Client: How does an antibody grip a small acidic protein whose surface mixes carboxylates, exposed backbone and small nonpolar patches? The target is a 4Fe-4S dicluster domain-containing protein from the Terrabacteria group.

Target sequence: MYYVTVDIDLCEACGDCVATCPNDAFVMSETDGKEHAEFVGDDDCIGCESCVAVCPTGALTLVEM

Starting Fv: VH: QVQLVQSGAEVKKPGSSVKVSCKASGGTSRILGISWVRQAPGQGLEWMGWIIPFFGATNYAQKFQGRVIITADESSNTAYMELNSLKSEDTAVYYCAKIKVALFFGGVPPPRNRFEIWGQGTMVTVSS VL: DIVLTQTPLSLPVSLGDQASISCRSSQSVLDEYFGNLLHWYLQKPGQSPKLLIYKASKRFSGVPDRFSGSGSGTDFTLKISRVEAEDLGVYFCSQDNDDGSGTFGAGTKLELK

Consultant: Binding effects and structures here are computational predictions, with no experimental measurements behind them. Antibody residues are labelled VH or VL and numbered sequentially along each chain; unlabelled residues are the target's. Each candidate is built on and compared with the reference, the best design so far.

Client: What do VH S29→K, VH A102→T and VL K55→N do?

Consultant: Initially, VH S29 hydrogen-bonds to D16, VH A102 rests against P22, and VL K55 hydrogen-bonds to N23 and the P22 backbone. Predicted binding is much weaker. No reliable pose emerges, though the shorter asparagine may fail to reach the lysine's partners.

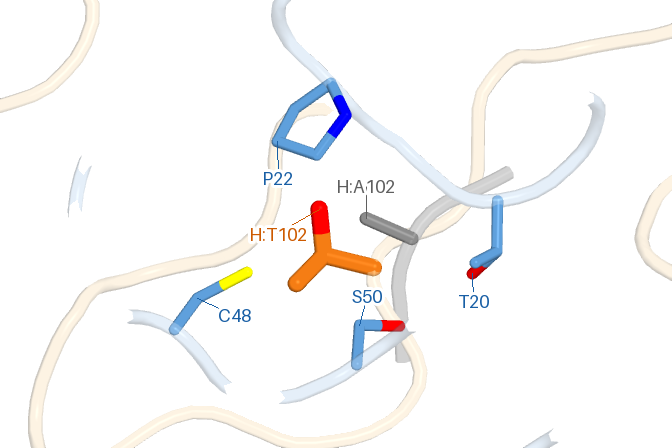
VH A102→T, with the old side chain gray, the new one orange, and target T20, P22, C48 and S50 blue. Dashes in these pictures mark polar contacts in a single prediction; a bond that most other predictions lack is treated as absent in the text.

Client: And VH S29→Y, VH A102→I and VL Y54→N?

Consultant: These alter the same D16 and P22 contacts, plus VL Y54, a framework residue lying against D24. The candidate is predicted to bind far more weakly. Its placement is uncertain; branching at VH 102 might crowd the target, but that change is not isolated.

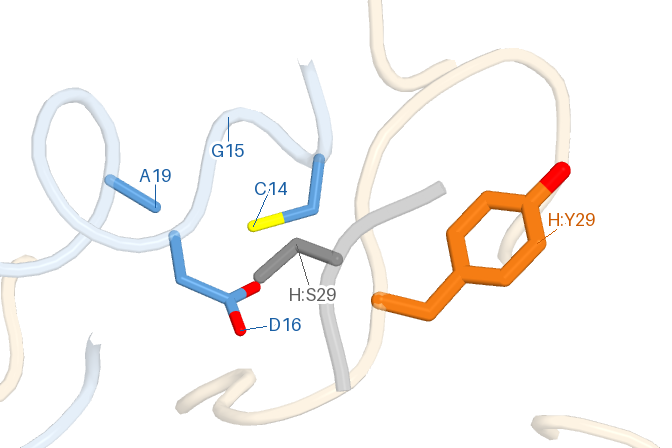
VH S29→Y with target C14, G15, D16 and A19.

Client: What about VH R114→N with VL F34→S?

Consultant: VH R114 forms a salt bridge with D24, and VL F34 covers P22 and I46. The pair is predicted to be very damaging. Without a dependable structure, I can only infer that small polar residues replace neither the charge nor the ring.

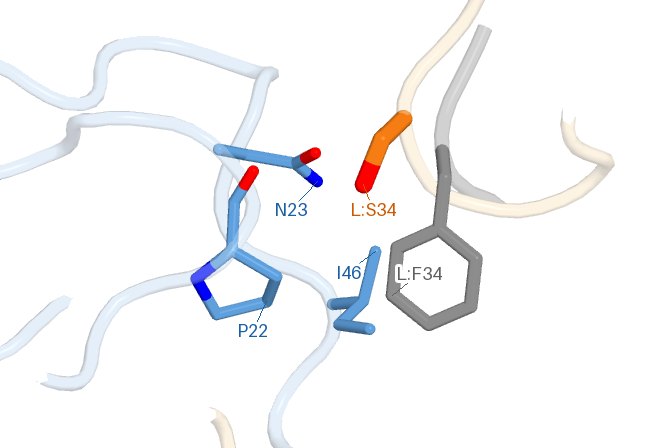
VL F34→S with target P22, N23 and I46.

Client: How do VH I31→L and VL Y54→N fare?

Consultant: VH I31 touches D16 and V54, while VL Y54 meets D24. Together the mutations are predicted to weaken binding. The new contacts are unresolved, so either altered branching or the missing ring could be responsible.

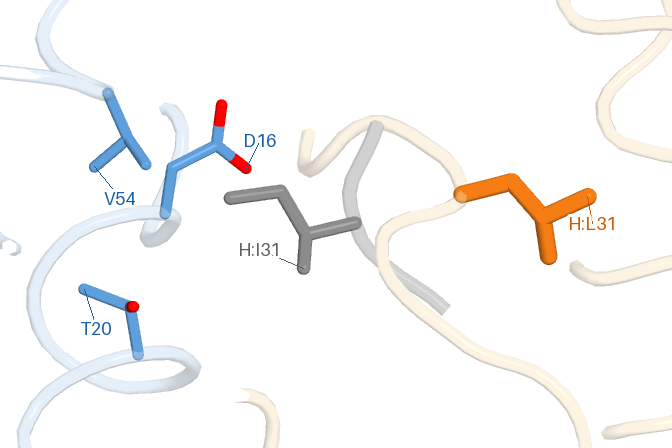
VH I31→L with target D16, T20 and V54.

Client: What of VH A102→T, VH L103→K and VL Y33→F?

Consultant: VH A102 contacts P22, VH L103 contacts V54, and VL Y33 grazes N23 and I46. Predicted binding is far weaker, with no trustworthy pose. Placing a charge beside nonpolar V54 is one plausible cost.

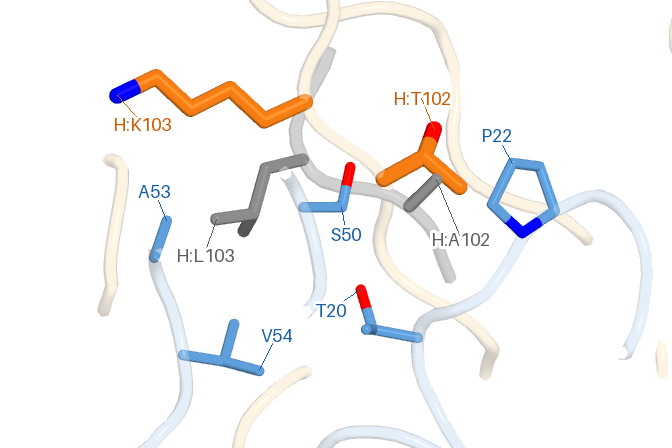
VH L103→K and VH A102→T with target T20, P22, S50, A53 and V54.

Client: And VH V101→F, VH F105→K and VL Y33→R?

Consultant: VH V101 hydrogen-bonds to T20 through its backbone, VH F105 lies on I46 and C48, and VL Y33 skims N23 and I46. This candidate is predicted to bind more tightly and becomes the reference.

The pose shifts. VH F101 keeps a backbone bond to T20, adds one to S50, and nestles against T20, S50 and V54. The VL R33 backbone bonds to N23, while VH K105 has no stable partner. VH L32 takes over D16 and V54 from VH I31, VH F54 reaches A53, and VH K100 loses its salt bridge to D24. The new ring may help by bridging two target helices, but the three mutations share the credit.

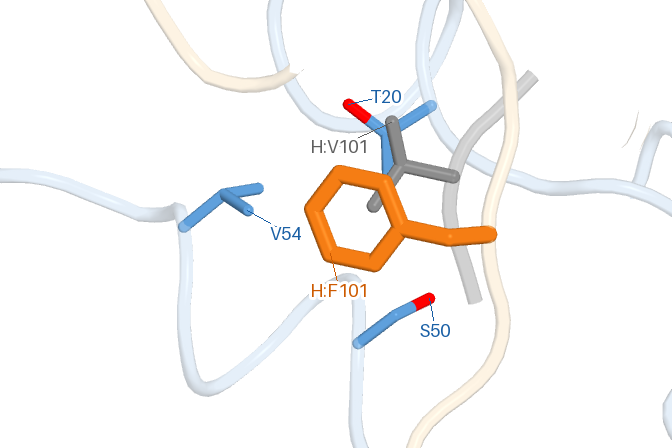
VH V101→F with target T20, S50 and V54, the old binder overlaid on the new pose.

Client: What happens with VH K100→Y and VH L103→W?

Consultant: VH K100 hydrogen-bonds to the backbone of V18, A19 and C21. VH L103 now pairs backbones with E49 and touches S50. These mutations are predicted to weaken binding greatly. The geometry is uncertain, but tyrosine probably cannot imitate an ammonium group serving several carbonyls at a helix end, and tryptophan may be too bulky.

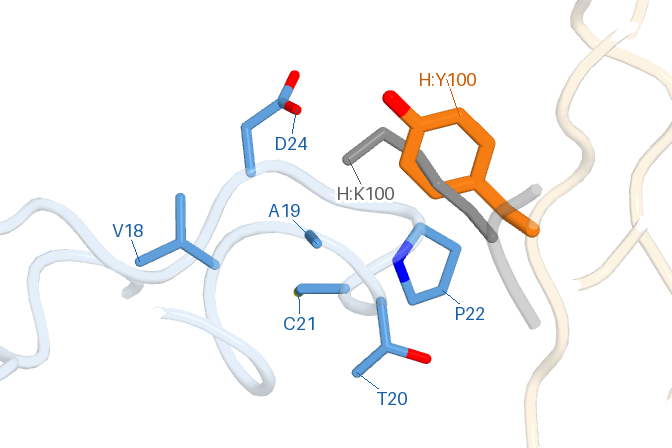
VH K100→Y with target V18 through P22 and D24.

Client: How about VH T28→I and VH R30→Y?

Consultant: VH T28 sits against C14, and VH R30 donates a hydrogen bond to the V54 backbone. Predicted binding is much weaker. No pose is convincing, though losing arginine's reach and charge near an acidic surface is a reasonable suspect.

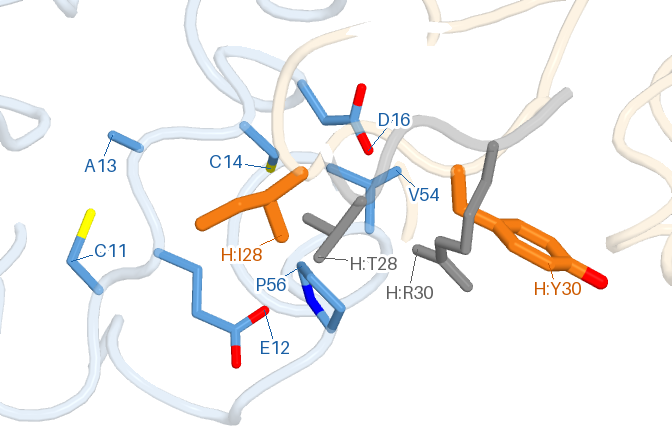
VH T28→I and VH R30→Y overlaid on the earlier pose, with target residues including C14, D16 and V54.

Client: And VH F101→I with VL F34→Y?

Consultant: VH F101 spans T20, S50 and V54; VL F34 covers P22 and I46. The combination is predicted to be highly damaging and leaves the pose undetermined. Isoleucine may underfill the ring's space, or the added hydroxyl may suit the nonpolar patch poorly.

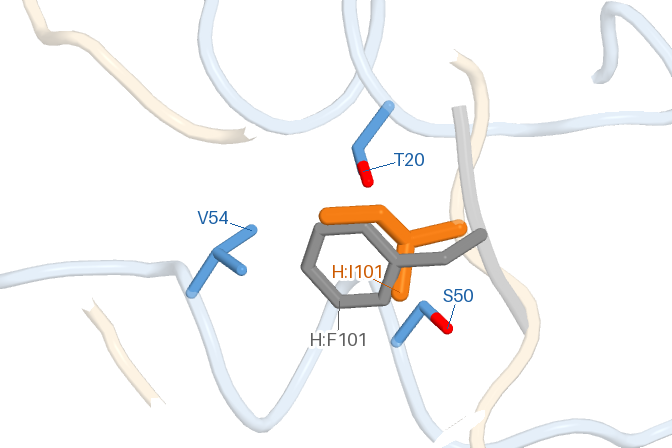
VH F101→I with target T20, S50 and V54.

Client: What do VH T28→S and VH F54→L give?

Consultant: VH T28 leans on C14, and VH F54 on A53. Predicted binding is stronger, so both mutations carry forward. VH S28 hydrogen-bonds to D16 and VH L54 retains A53, although VL Y54 loses its packing against D24. The new hydroxyl-to-carboxylate bond could explain the gain, as could a better fit by leucine.

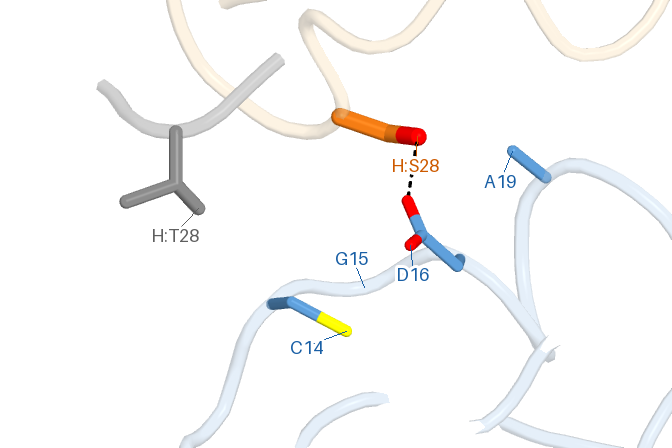
VH T28→S with target C14, G15, D16 and A19, the old binder overlaid on the new pose.

Client: What about VH F104→Y and VL Y54→R?

Consultant: VH F104 lies across I46, G47 and C48, while VL Y54 only brushes D24. The candidate is predicted to bind more weakly. VL R54 gains a salt bridge to D24, but VH Y104 makes no lasting contact. Burying a hydroxyl may be costly there, and the ion pair apparently does not compensate.

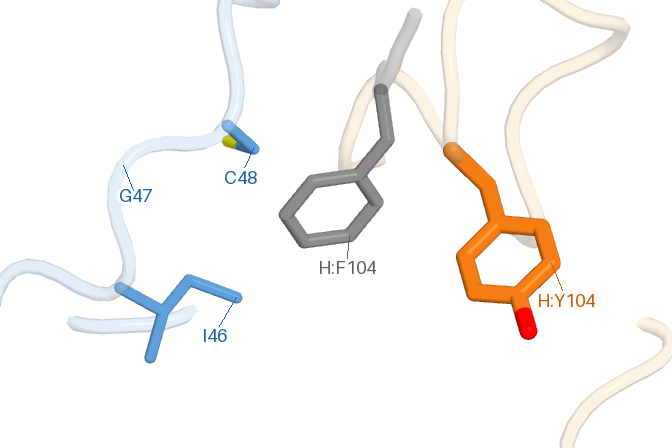
VH F104→Y with target I46, G47 and C48.

Client: And VH G27→K, VH F104→V and VH E116→R?

Consultant: VH G27 grazes C14, VH F104 covers I46 through C48, and VH E116 sits near the like-charged D24. Predicted binding is far weaker. Salt bridges form from VH K27 to E35 and from VH R116 and VH K100 to D24. However, VH V104 disengages, and the backbone bonds from VH L103 to E49 and VL R33 to N23 disappear. Close fit seems to matter more than added charge pairs, which must compete with water.

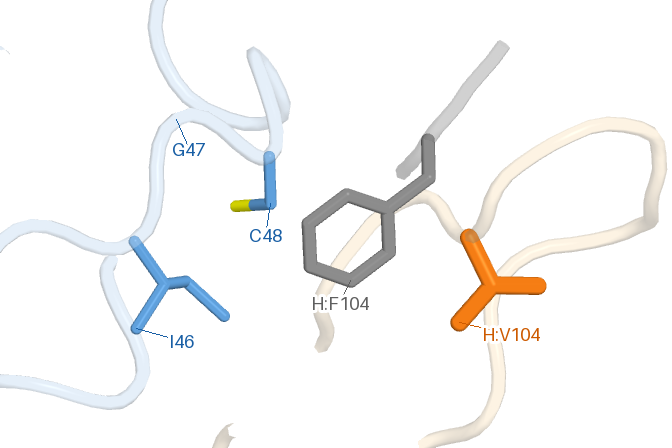
VH F104→V with target I46, G47 and C48.

Client: How do VH L54→K, VH F101→Y and VH F104→D fare?

Consultant: VH L54 touches A53, VH F101 bridges T20, S50 and V54, and VH F104 rests on the I46 loop. The set is predicted to be severely damaging. VH K54 still meets A53, but VH Y101 loses its packing with T20 and V54, VH D104 finds no steady partner, and the VH L103 bond to E49 goes. Added polarity probably suits both phenylalanine sites poorly.

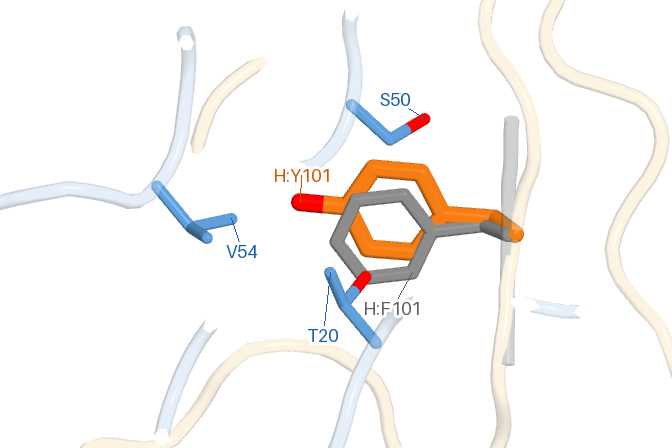
VH F101→Y with target T20, S50 and V54.

Client: What of VH L54→F with VH V108→G?

Consultant: VH L54 contacts A53; VH V108 has no consistent target contact. The pair is predicted to weaken binding. VH F54 keeps A53, VH G108 stays unengaged, and VH S28 additionally touches G15, so contacts do not explain the loss. Leucine may fit better, or glycine may loosen CDR-H3.

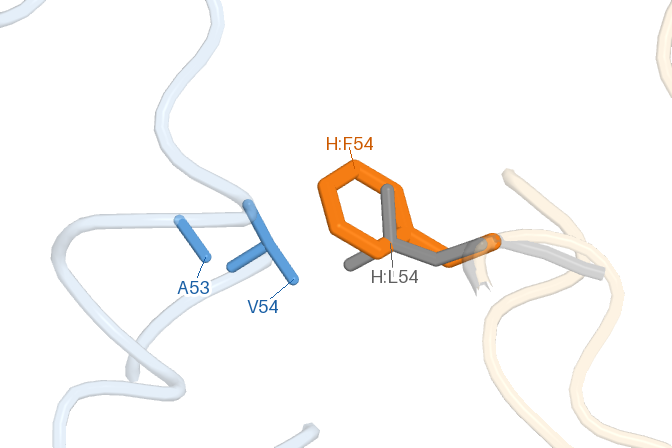
VH L54→F with target A53 and V54.

Client: And VH P110→L with VL V29→L?

Consultant: Neither original residue steadily touches the target. The mutations are predicted to be advantageous, and both join the reference. Neither leucine engages the target either, so an effect on loop shape is only a guess.

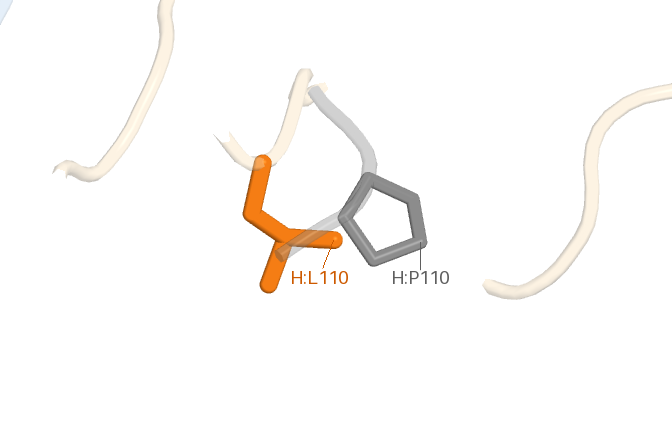
VH P110→L, with no target residue near enough to show.

Client: What happens with VH L32→N and VL F34→N?

Consultant: VH L32 sits against D16 and V54, and VL F34 against P22 and I46. This candidate is predicted to bind much more weakly. VH N32 moves to P22 and VL N34 loses steady contact. The hydrogen bonds from VH S28 to D16 and VH R30 to V54 vanish, as does the VH L54 contact with A53. The nonpolar residues may therefore position their neighbours too.

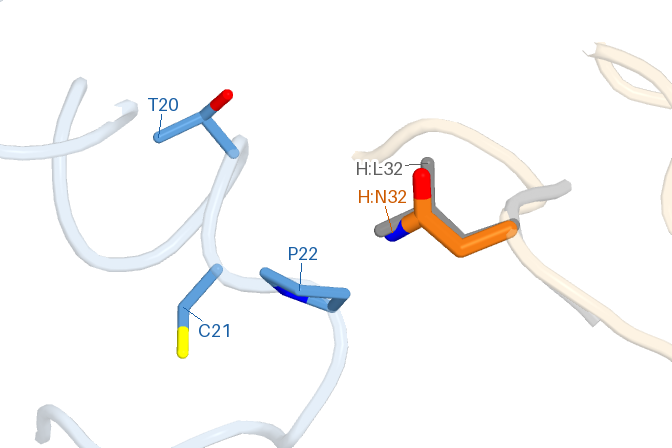
VH L32→N with target T20, C21 and P22, the old binder overlaid on the new pose.

Client: Which design is best overall?

Consultant: The one carrying VH T28→S, F54→L, V101→F, F105→K and P110→L, with VL V29→L and Y33→R. Its predicted binding is far stronger than at the start, and its interface is confidently modelled.

Final sequence: VH: QVQLVQSGAEVKKPGSSVKVSCKASGGSSRILGISWVRQAPGQGLEWMGWIIPLFGATNYAQKFQGRVIITADESSNTAYMELNSLKSEDTAVYYCAKIKFALFKGGVPLPRNRFEIWGQGTMVTVSS VL: DIVLTQTPLSLPVSLGDQASISCRSSQSLLDERFGNLLHWYLQKPGQSPKLLIYKASKRFSGVPDRFSGSGSGTDFTLKISRVEAEDLGVYFCSQDNDDGSGTFGAGTKLELK

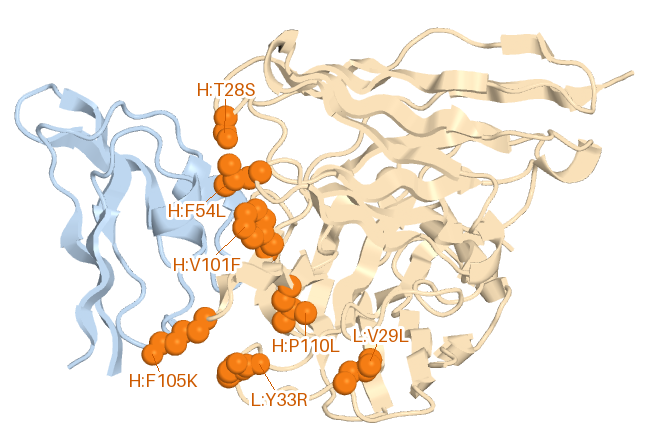
The final complex, with the target pale blue, the binder pale orange and side chains differing from the start as orange spheres.

Client: So what does this target want from a binder?

Consultant: The predictions favor nonpolar packing framed by hydrogen bonds, though no mutation is assessed alone. That means phenylalanine at VH 101 against T20, S50 and V54, at VH 104 against I46 and C48, and at VL 34 against P22 and I46, with leucines at VH 32 and VH 54 around V54.

They also favor keeping VH K100, VH R30 and VL K55 as donors to target backbone, VH S28 beside D16, VH R114 paired with D24, and the CDR-H3 backbone bonds to T20, E49 and S50. They disfavor polar replacements at the phenylalanine sites, even tyrosine, smaller side chains there, and trading close packing for extra salt bridges.